The target is Spore coat protein U domain-containing protein, from Acinetobacter.

Target sequence: MNIMMKTLLSAAALTAFTGVAHAGNQECDTGTGTSKCHDTIPIELVVAKKCVLRADDKITVDSKTGVGTGSFWVGANANYNLLVNTTYHGQTGATGTDESYLKGSGSNTTTIPTTVTTKRGTKSINLGVAALGEPMALTTMNQYSVTVKTKNAIGSVLADKYSDLYSIDVYF

Starting minibinder: SALEALQEKLRSIVRKYLAARTREEKLAAVKEFLGNIDRGPGVTDEEIADFFFQSWEEVEPGPPTEADRAELLSLIREALAAQ

This is the structural model for those sequences.
């Protein structure tokens, strides 16, 4: 049994089987005088939170410099949360801040340690940590730069494709 | 996905908080939670609590009470002051 509007049954064989229906903020007189009536009607429009995400197709790490760069762009009609991560961040050999590695393919177990840094202007966004309160972007998308850098010079390693995966999640 | 993995981790931390028997255990869970977020400029302590409660509502029937909120805010502020 509902208390506020609906406290109403066997003791509640209540004179008020009408729920509380209130047409306005004032009662109106029924007389012939100069009475005033007032009421309000709420008018609402709801705009849902929305975001869009664009990202470069690939970051290629240059085998001579050990550096690769790329970008992604976020648009949103509200402030948003951002999570960026890599497949190998947080695994053995990559437990420090923004650490990752490139992994050889197939049976090749060689790894190439990297750092993967993400920035919006001067603000760094760390791997695996939810960045709360990233600013909305209505007309111009927020651009994030991503830099992958090998921690050491690439010495003699088995010829192969060494890879990682950078993931981007935008949410409210 | 990375987001699903984070959300599972945050739910696990919130379960530790809810199972805690002492304020010290609750504080440790809050510190662990804070280690998984990076506070943007202008993000208030209250907004951090709101983010914590997103995971809470995934593991508890019903919303947190005003008492739950007040307790969590006290612990968040204490954890941040200890940094």
């Amino acid at each position: 049994m509902n208390i506020m509007m609906k406290t109403l049954l066997s003791a509640a064989a209540l004179t008020a089987f009408t729920g509380v229906a209130h047409a306005g903020n004032q009662e109106c007189d029924t007389g012939t005088g100069t009475s005033k009536c007032h009421d309000t009607i709420p008018i609402e429009l709801v705009v849902a939170k929305k975001c869009v995400l664009r990202a470069d197709d690939k970051i290629t790490v240059d085998s001579k410099t050990g550096v690769g760069t790329g970008s992604f762009w976020v648009g949103a009609n509200a402030n948003y949360n951002l999570l960026v991560n890599t497949t190998y961040h947080g695994q053995t050999g990559a437990t420090g801040t923004d650490e990752s590695y490139l992994k050889g393919s197939g049976s090749n177990t060689t790894t190439i340690p990297t750092t993967v840094t993400t920035k919006r202007g001067t603000k760094s966004i760390n791997l695996g940590v939810a960045a709360l309160g990233e600013p909305m972007a209505l007309t111009t998308m927020n651009q994030y730069s991503v830099t992958v850098k090998t921690k050491n010079a690439i010495g003699s390693v088995l010829a192969d494709k060494y890879s990682d995966l950078y993931s981007i999640d935008v949410y409210f | 996905s990375a987001l699903e993995a984070l959300q599972e981790k945050l739910r696990s931390i919130v379960r530790k908080y809810l199972a805690a028997r002492t304020r010290e255990e609750k504080l440790a869970a809050v510190k662990e939670f804070l280690g998984n977020i990076d506070r943007g400029p202008g993000v208030t302590d209250e907004e951090i609590a709101d983010f914590f409660f997103q995971s809470w509502e995934e593991v508890e029937p019903g919303p947190p009470t005003e008492a739950d909120r007040a307790e969590l805010l006290s612990l968040i502020r204490e954890a941040l002051a200890a940094q």

Every structure here, and every verdict on whether binding rises, falls or holds, comes from computation rather than measurement.

## Trial 1: G40L

Should G40L, in a binder loop, make the starting design bind worse? Yes, far worse, by prediction. G40 forms a backbone hydrogen bond with target L132, whereas the leucine variant finds no reliable placement on the target. Glycine may allow a bend or close approach that leucine cannot manage.

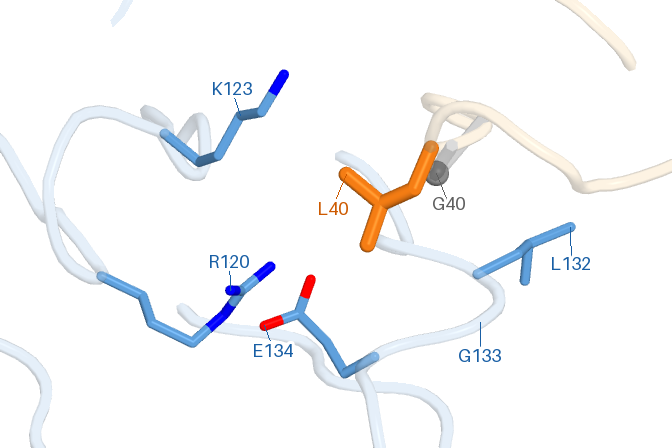
G40L near target K123, L132 and G133, with the old side chain gray, the new one orange and target residues blue. Each close-up shows one of several predicted models, with close polar atoms joined by dashes; a bond that most other predictions lack is treated as absent in the text.

## Trial 2: L6H

True or false: L6H, in the binder's first helix, would favor binding? True, as modelled, and it becomes the current lead. L6 rests against target L83. Histidine keeps that contact, reaches target A130 and hydrogen-bonds to the backbone of target G128. Its ring can both pack and make polar bonds, which plausibly suits this spot.

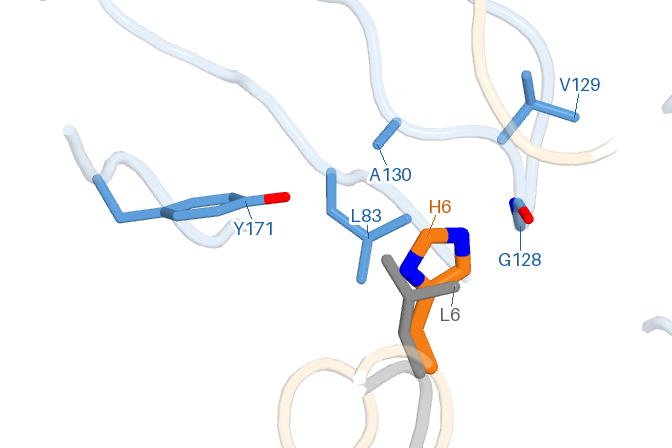
L6H with target L83, G128 and A130.

## Trial 3: L3Y

How does L3Y, in the same helix, look for binding? Poor: predicted binding deteriorates sharply. L3 nestles against target L83, D169 and Y171, while tyrosine keeps D169 and Y171 but loses L83. The long, flat ring probably fits less well than a branched aliphatic side chain.

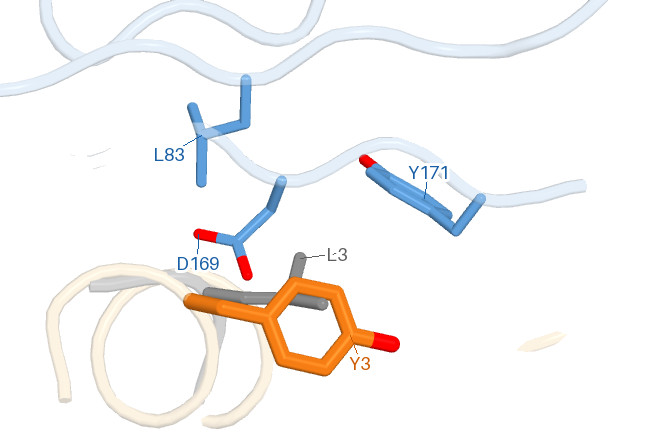
L3Y with target L83, D169 and Y171.

## Trial 4: D38N

Is complex formation favored or disfavored by D38N, in the binder's strand? Strongly disfavored in the prediction. D38 pairs its backbone with target A130 and L132, but the asparagine variant has no convincing bound arrangement. The edit removes a charge with little change in size, and the contacts do not explain the loss.

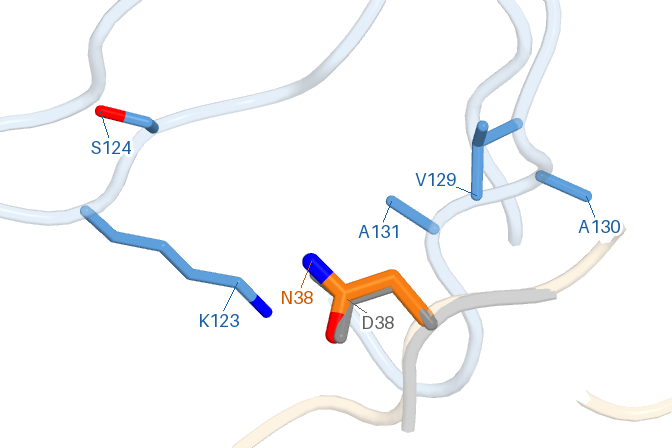
D38N near target K123, A130 and A131.

## Trial 5: H6L and R39D

Would H6L with R39D bind worse than the current lead? Yes, it is expected to. Leucine at binder position 6 retains target L83 but gives up A130 and the bond to G128. In the strand, R39 only grazes target L132, and aspartate makes no lasting contact. Undoing the earlier gain probably contributes, though the edits are not separated here.

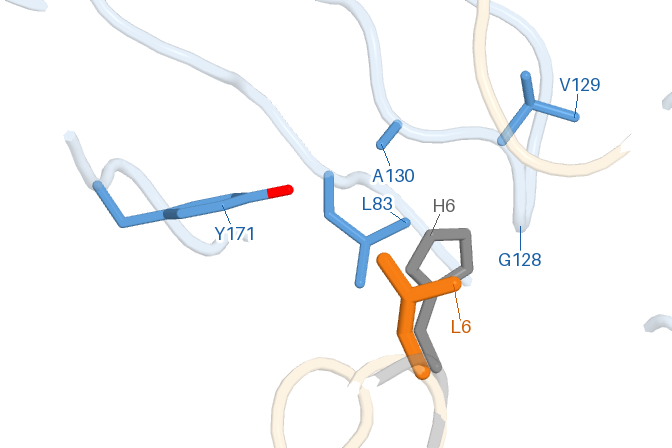
H6L with target L83, G128 and A130.

## Trial 6: I37L

True or false: I37L, in the binder's strand, would help binding? False; it is predicted to hurt badly. Both side chains lie against target L132, so the contacts offer no explanation. One possibility is that isoleucine, branched next to the backbone, better supports a strand's shape.

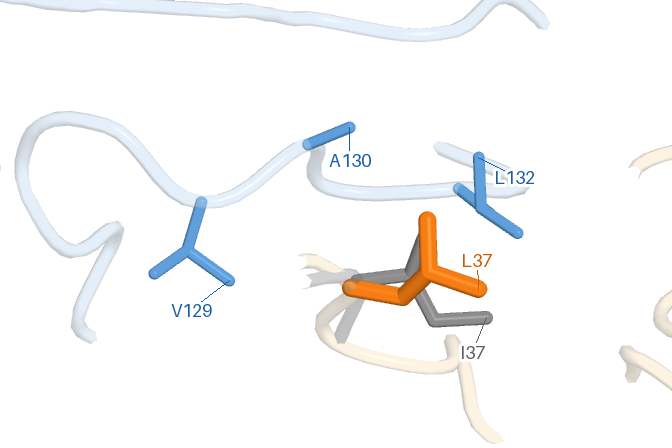
I37L with target V129, A130 and L132.

## Trial 7: L3E and F51R

What are the prospects for L3E together with F51R? Poor, with a steep fall in computed binding. L3 touches target L83, D169 and Y171, and F51, in the binder's third helix, touches target L132 and Y171. The variant cannot be placed with confidence. Charges probably suit these largely nonpolar contacts badly, though either edit could be responsible.

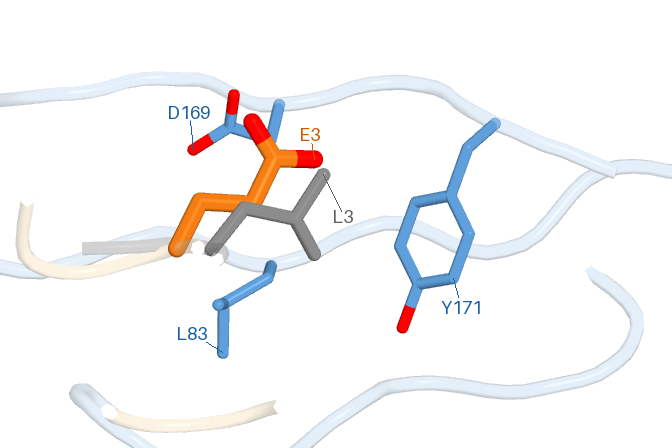
L3E with target L83, D169 and Y171, the variant laid onto the earlier design's pose.

## Trial 8: D38L and Q54L

Do D38L and Q54L together favor or disfavor the complex? They heavily disfavor it in the model. Beforehand, D38 makes its backbone bonds to target A130 and L132, and Q54, in the third helix, brushes target F172. Afterward, no dependable binding mode emerges. Leucine might crowd the strand pairing, but the pair cannot tell us which edit matters.

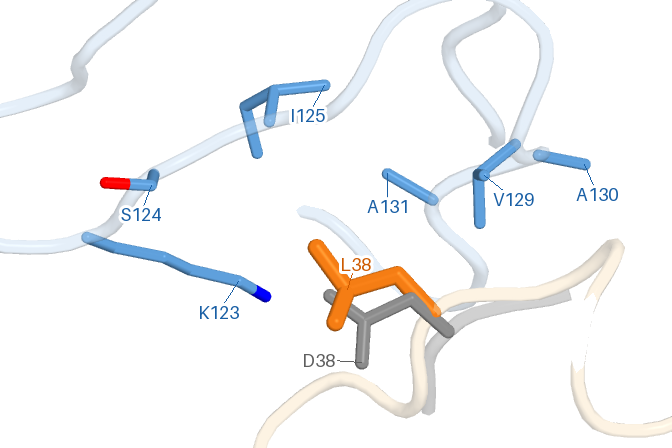
D38L near target K123, A130 and A131.

## Trial 9: D38A

Should we expect D38A to bind worse than the current lead? No, it should bind better, and it takes over as the current lead. Alanine preserves the backbone bonds to target A130 and L132, so aspartate's side chain is not required for them. A small methyl group may simply sit more easily beside the target's strand.

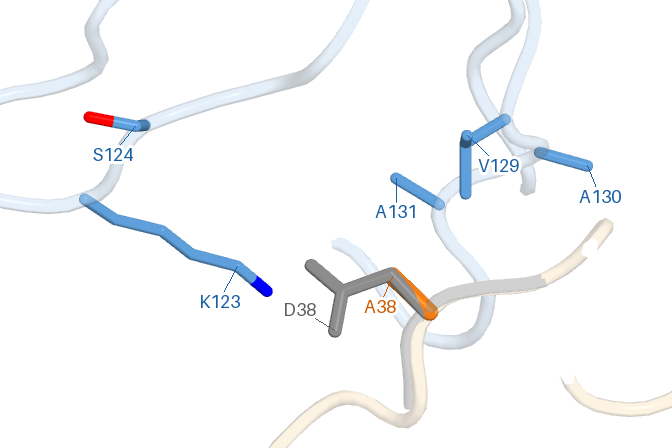
D38A near target V129, A130 and A131.

## Trial 10: A2Y

True or false: A2Y, at the start of the binder's first helix, would favor binding? False; predicted binding weakens. A2 only skims target L83, N85, S167 and D169. Tyrosine lies against target N85, T86, T87 and S167, and hydrogen-bonds to T87, including its backbone. These added contacts do not explain the decline, though burying polar groups can cost more than it returns.

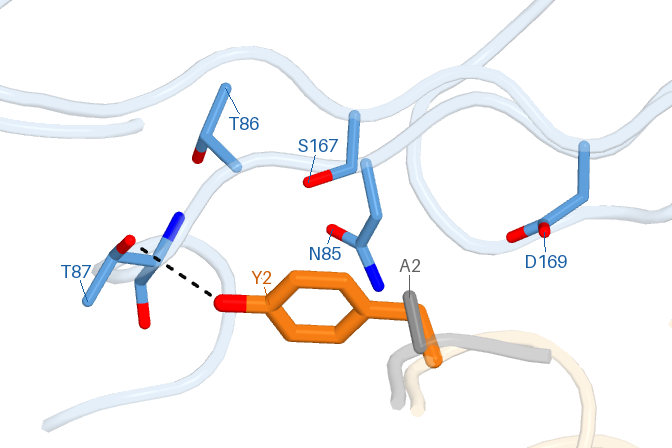
A2Y with target N85, T86, T87 and S167.

## Trial 11: N36H and F51Y

How do N36H and F51Y look as a pair? Promising: modelled binding improves, and both edits enter the current lead. In the binder's second helix, H36 keeps the backbone bond that N36 makes to target A130. F51 leans on target L132 in the preceding design, while Y51 also meets target Y171 and hydrogen-bonds to it. Binder H6 meanwhile loses touch with A130. The new hydroxyl is an appealing explanation, but neither edit is tested alone.

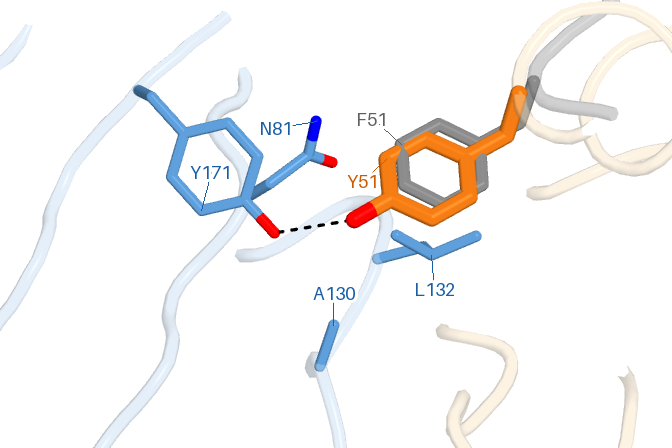
F51Y with target L132 and Y171.

## Trial 12: E58Q

Does E58Q, in the binder's third helix, favor or disfavor complex formation? Neither; the prediction is about the same, and the edit is not kept. Glutamate and glutamine both lack persistent contact with the target, so this charge appears to matter little.

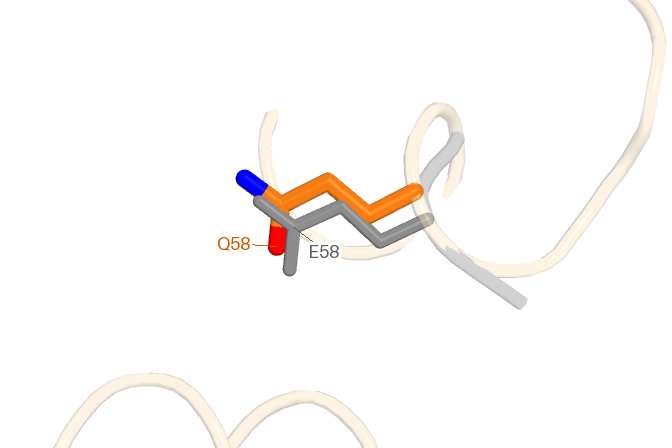
E58Q, with no target residue close enough to draw.

## Trial 13: A38F

Is A38F likely to bind worse than the current lead? Yes, it is computed to be much worse. The backbone bonds to target A130 and L132 survive, the new ring presses on target K123, and binder H6 regains target A130. Despite those additions, a bulky ring may strain the fit between the strands.

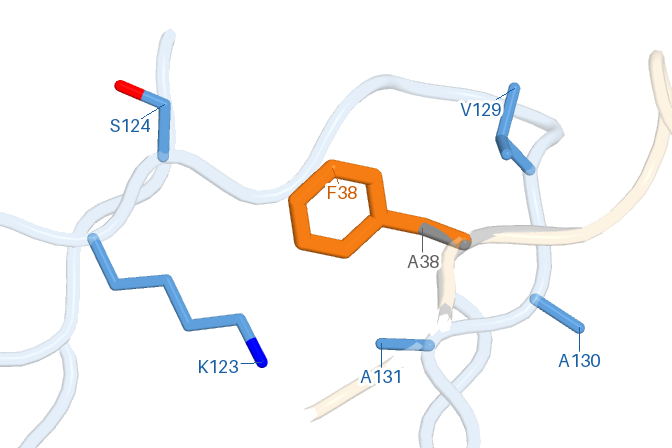
A38F with target K123, A130 and A131.

## Trial 14: E47D and A82Q

True or false: E47D with A82Q would favor binding? False; predicted binding is essentially unaffected, and the current lead stands. These positions, in the binder's third and fourth helices, hold no steady contact with the target before or after, which fits the neutral result.

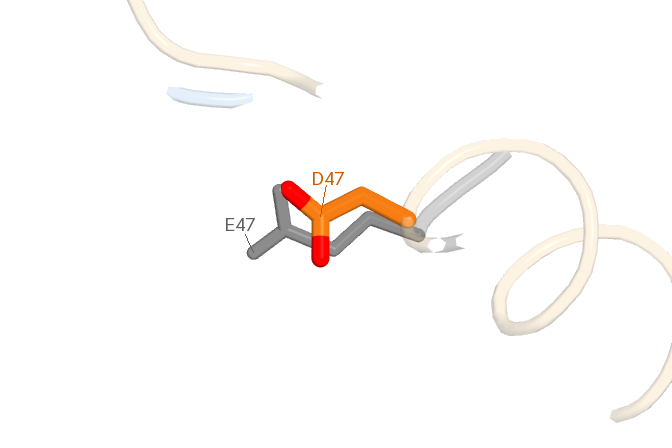
E47D, with no target residue near enough to show.

## Trial 15: A38V

What is the outlook for A38V? Poor; modelled binding declines, though less than with phenylalanine. Valine retains alanine's backbone bonds to target A130 and L132 and adds contact with target V129 and A131. Even this modest bulk seems unwelcome, although size cannot explain the earlier gap between aspartate and asparagine.

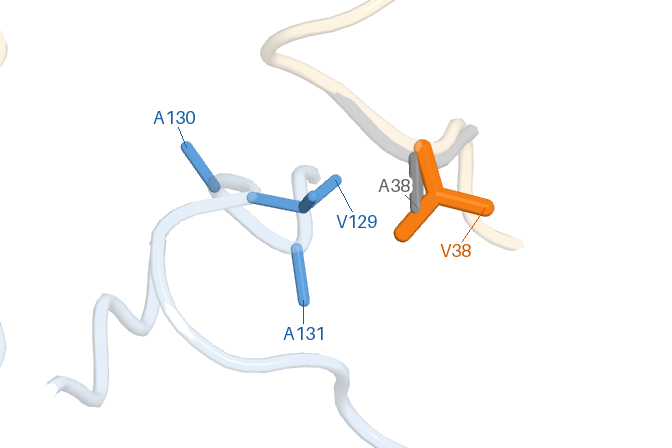
A38V with target V129, A130 and A131.

## Trial 16: T65S

Is the complex favored or disfavored by T65S, in a binder loop? Neither, by prediction, so the edit is left out. Neither threonine nor serine stays in touch with the target, and losing a methyl group here appears harmless.

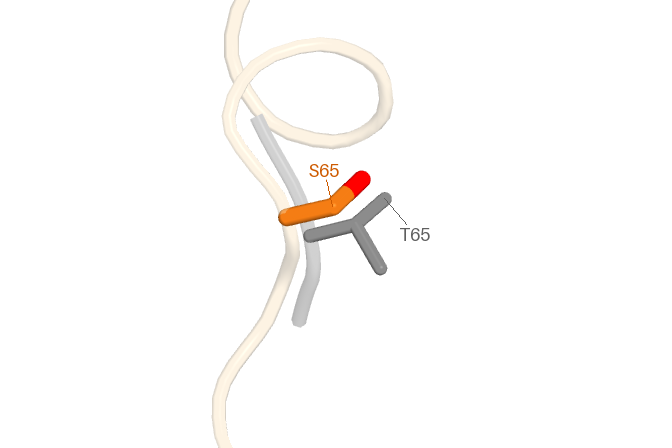
T65S, with no target residue within drawing range.

## What the target wants

The best design is the one from trial 11, carrying L6H, N36H, D38A and F51Y. It is predicted to bind far better than the start, with a confidently modelled interface.

Final sequence: SALEAHQEKLRSIVRKYLAARTREEKLAAVKEFLGHIARGPGVTDEEIADYFFQSWEEVEPGPPTEADRAELLSLIREALAAQ

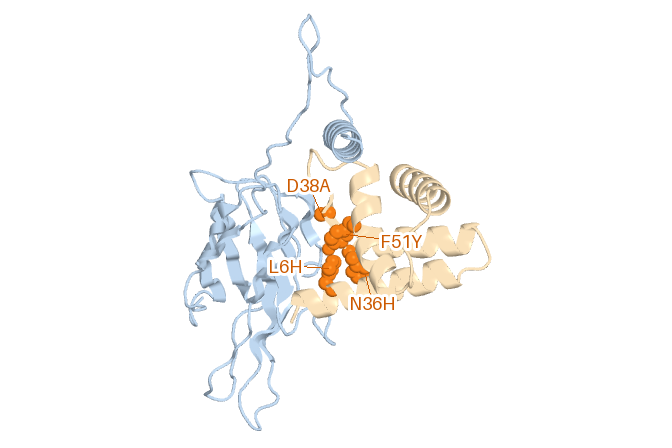
The whole final complex, with the target pale blue, the binder pale orange and the side chains that differ from the start as orange spheres.

The predictions favor a binder that pairs its backbone with the target's strand at A130 and L132, through binder positions 36, 38 and 40. Among the residues tried, they prefer alanine at 38, glycine at 40 and isoleucine at 37. Binder I37, V43 and Y51 supply nonpolar cover for target L132.

Alongside, they favor leucine at binder position 3, against target L83, D169 and Y171, and histidine at 6, against L83. Tyrosine at 51, which hydrogen-bonds to target Y171, is supported only in combination with histidine at 36.

They argue against tyrosine at binder positions 2 or 3, leucine at 37 or 40, added bulk or asparagine at 38, and charging 3 and 51 together. The edits tried away from the interface change little, and extra contacts alone are no promise of better predicted binding.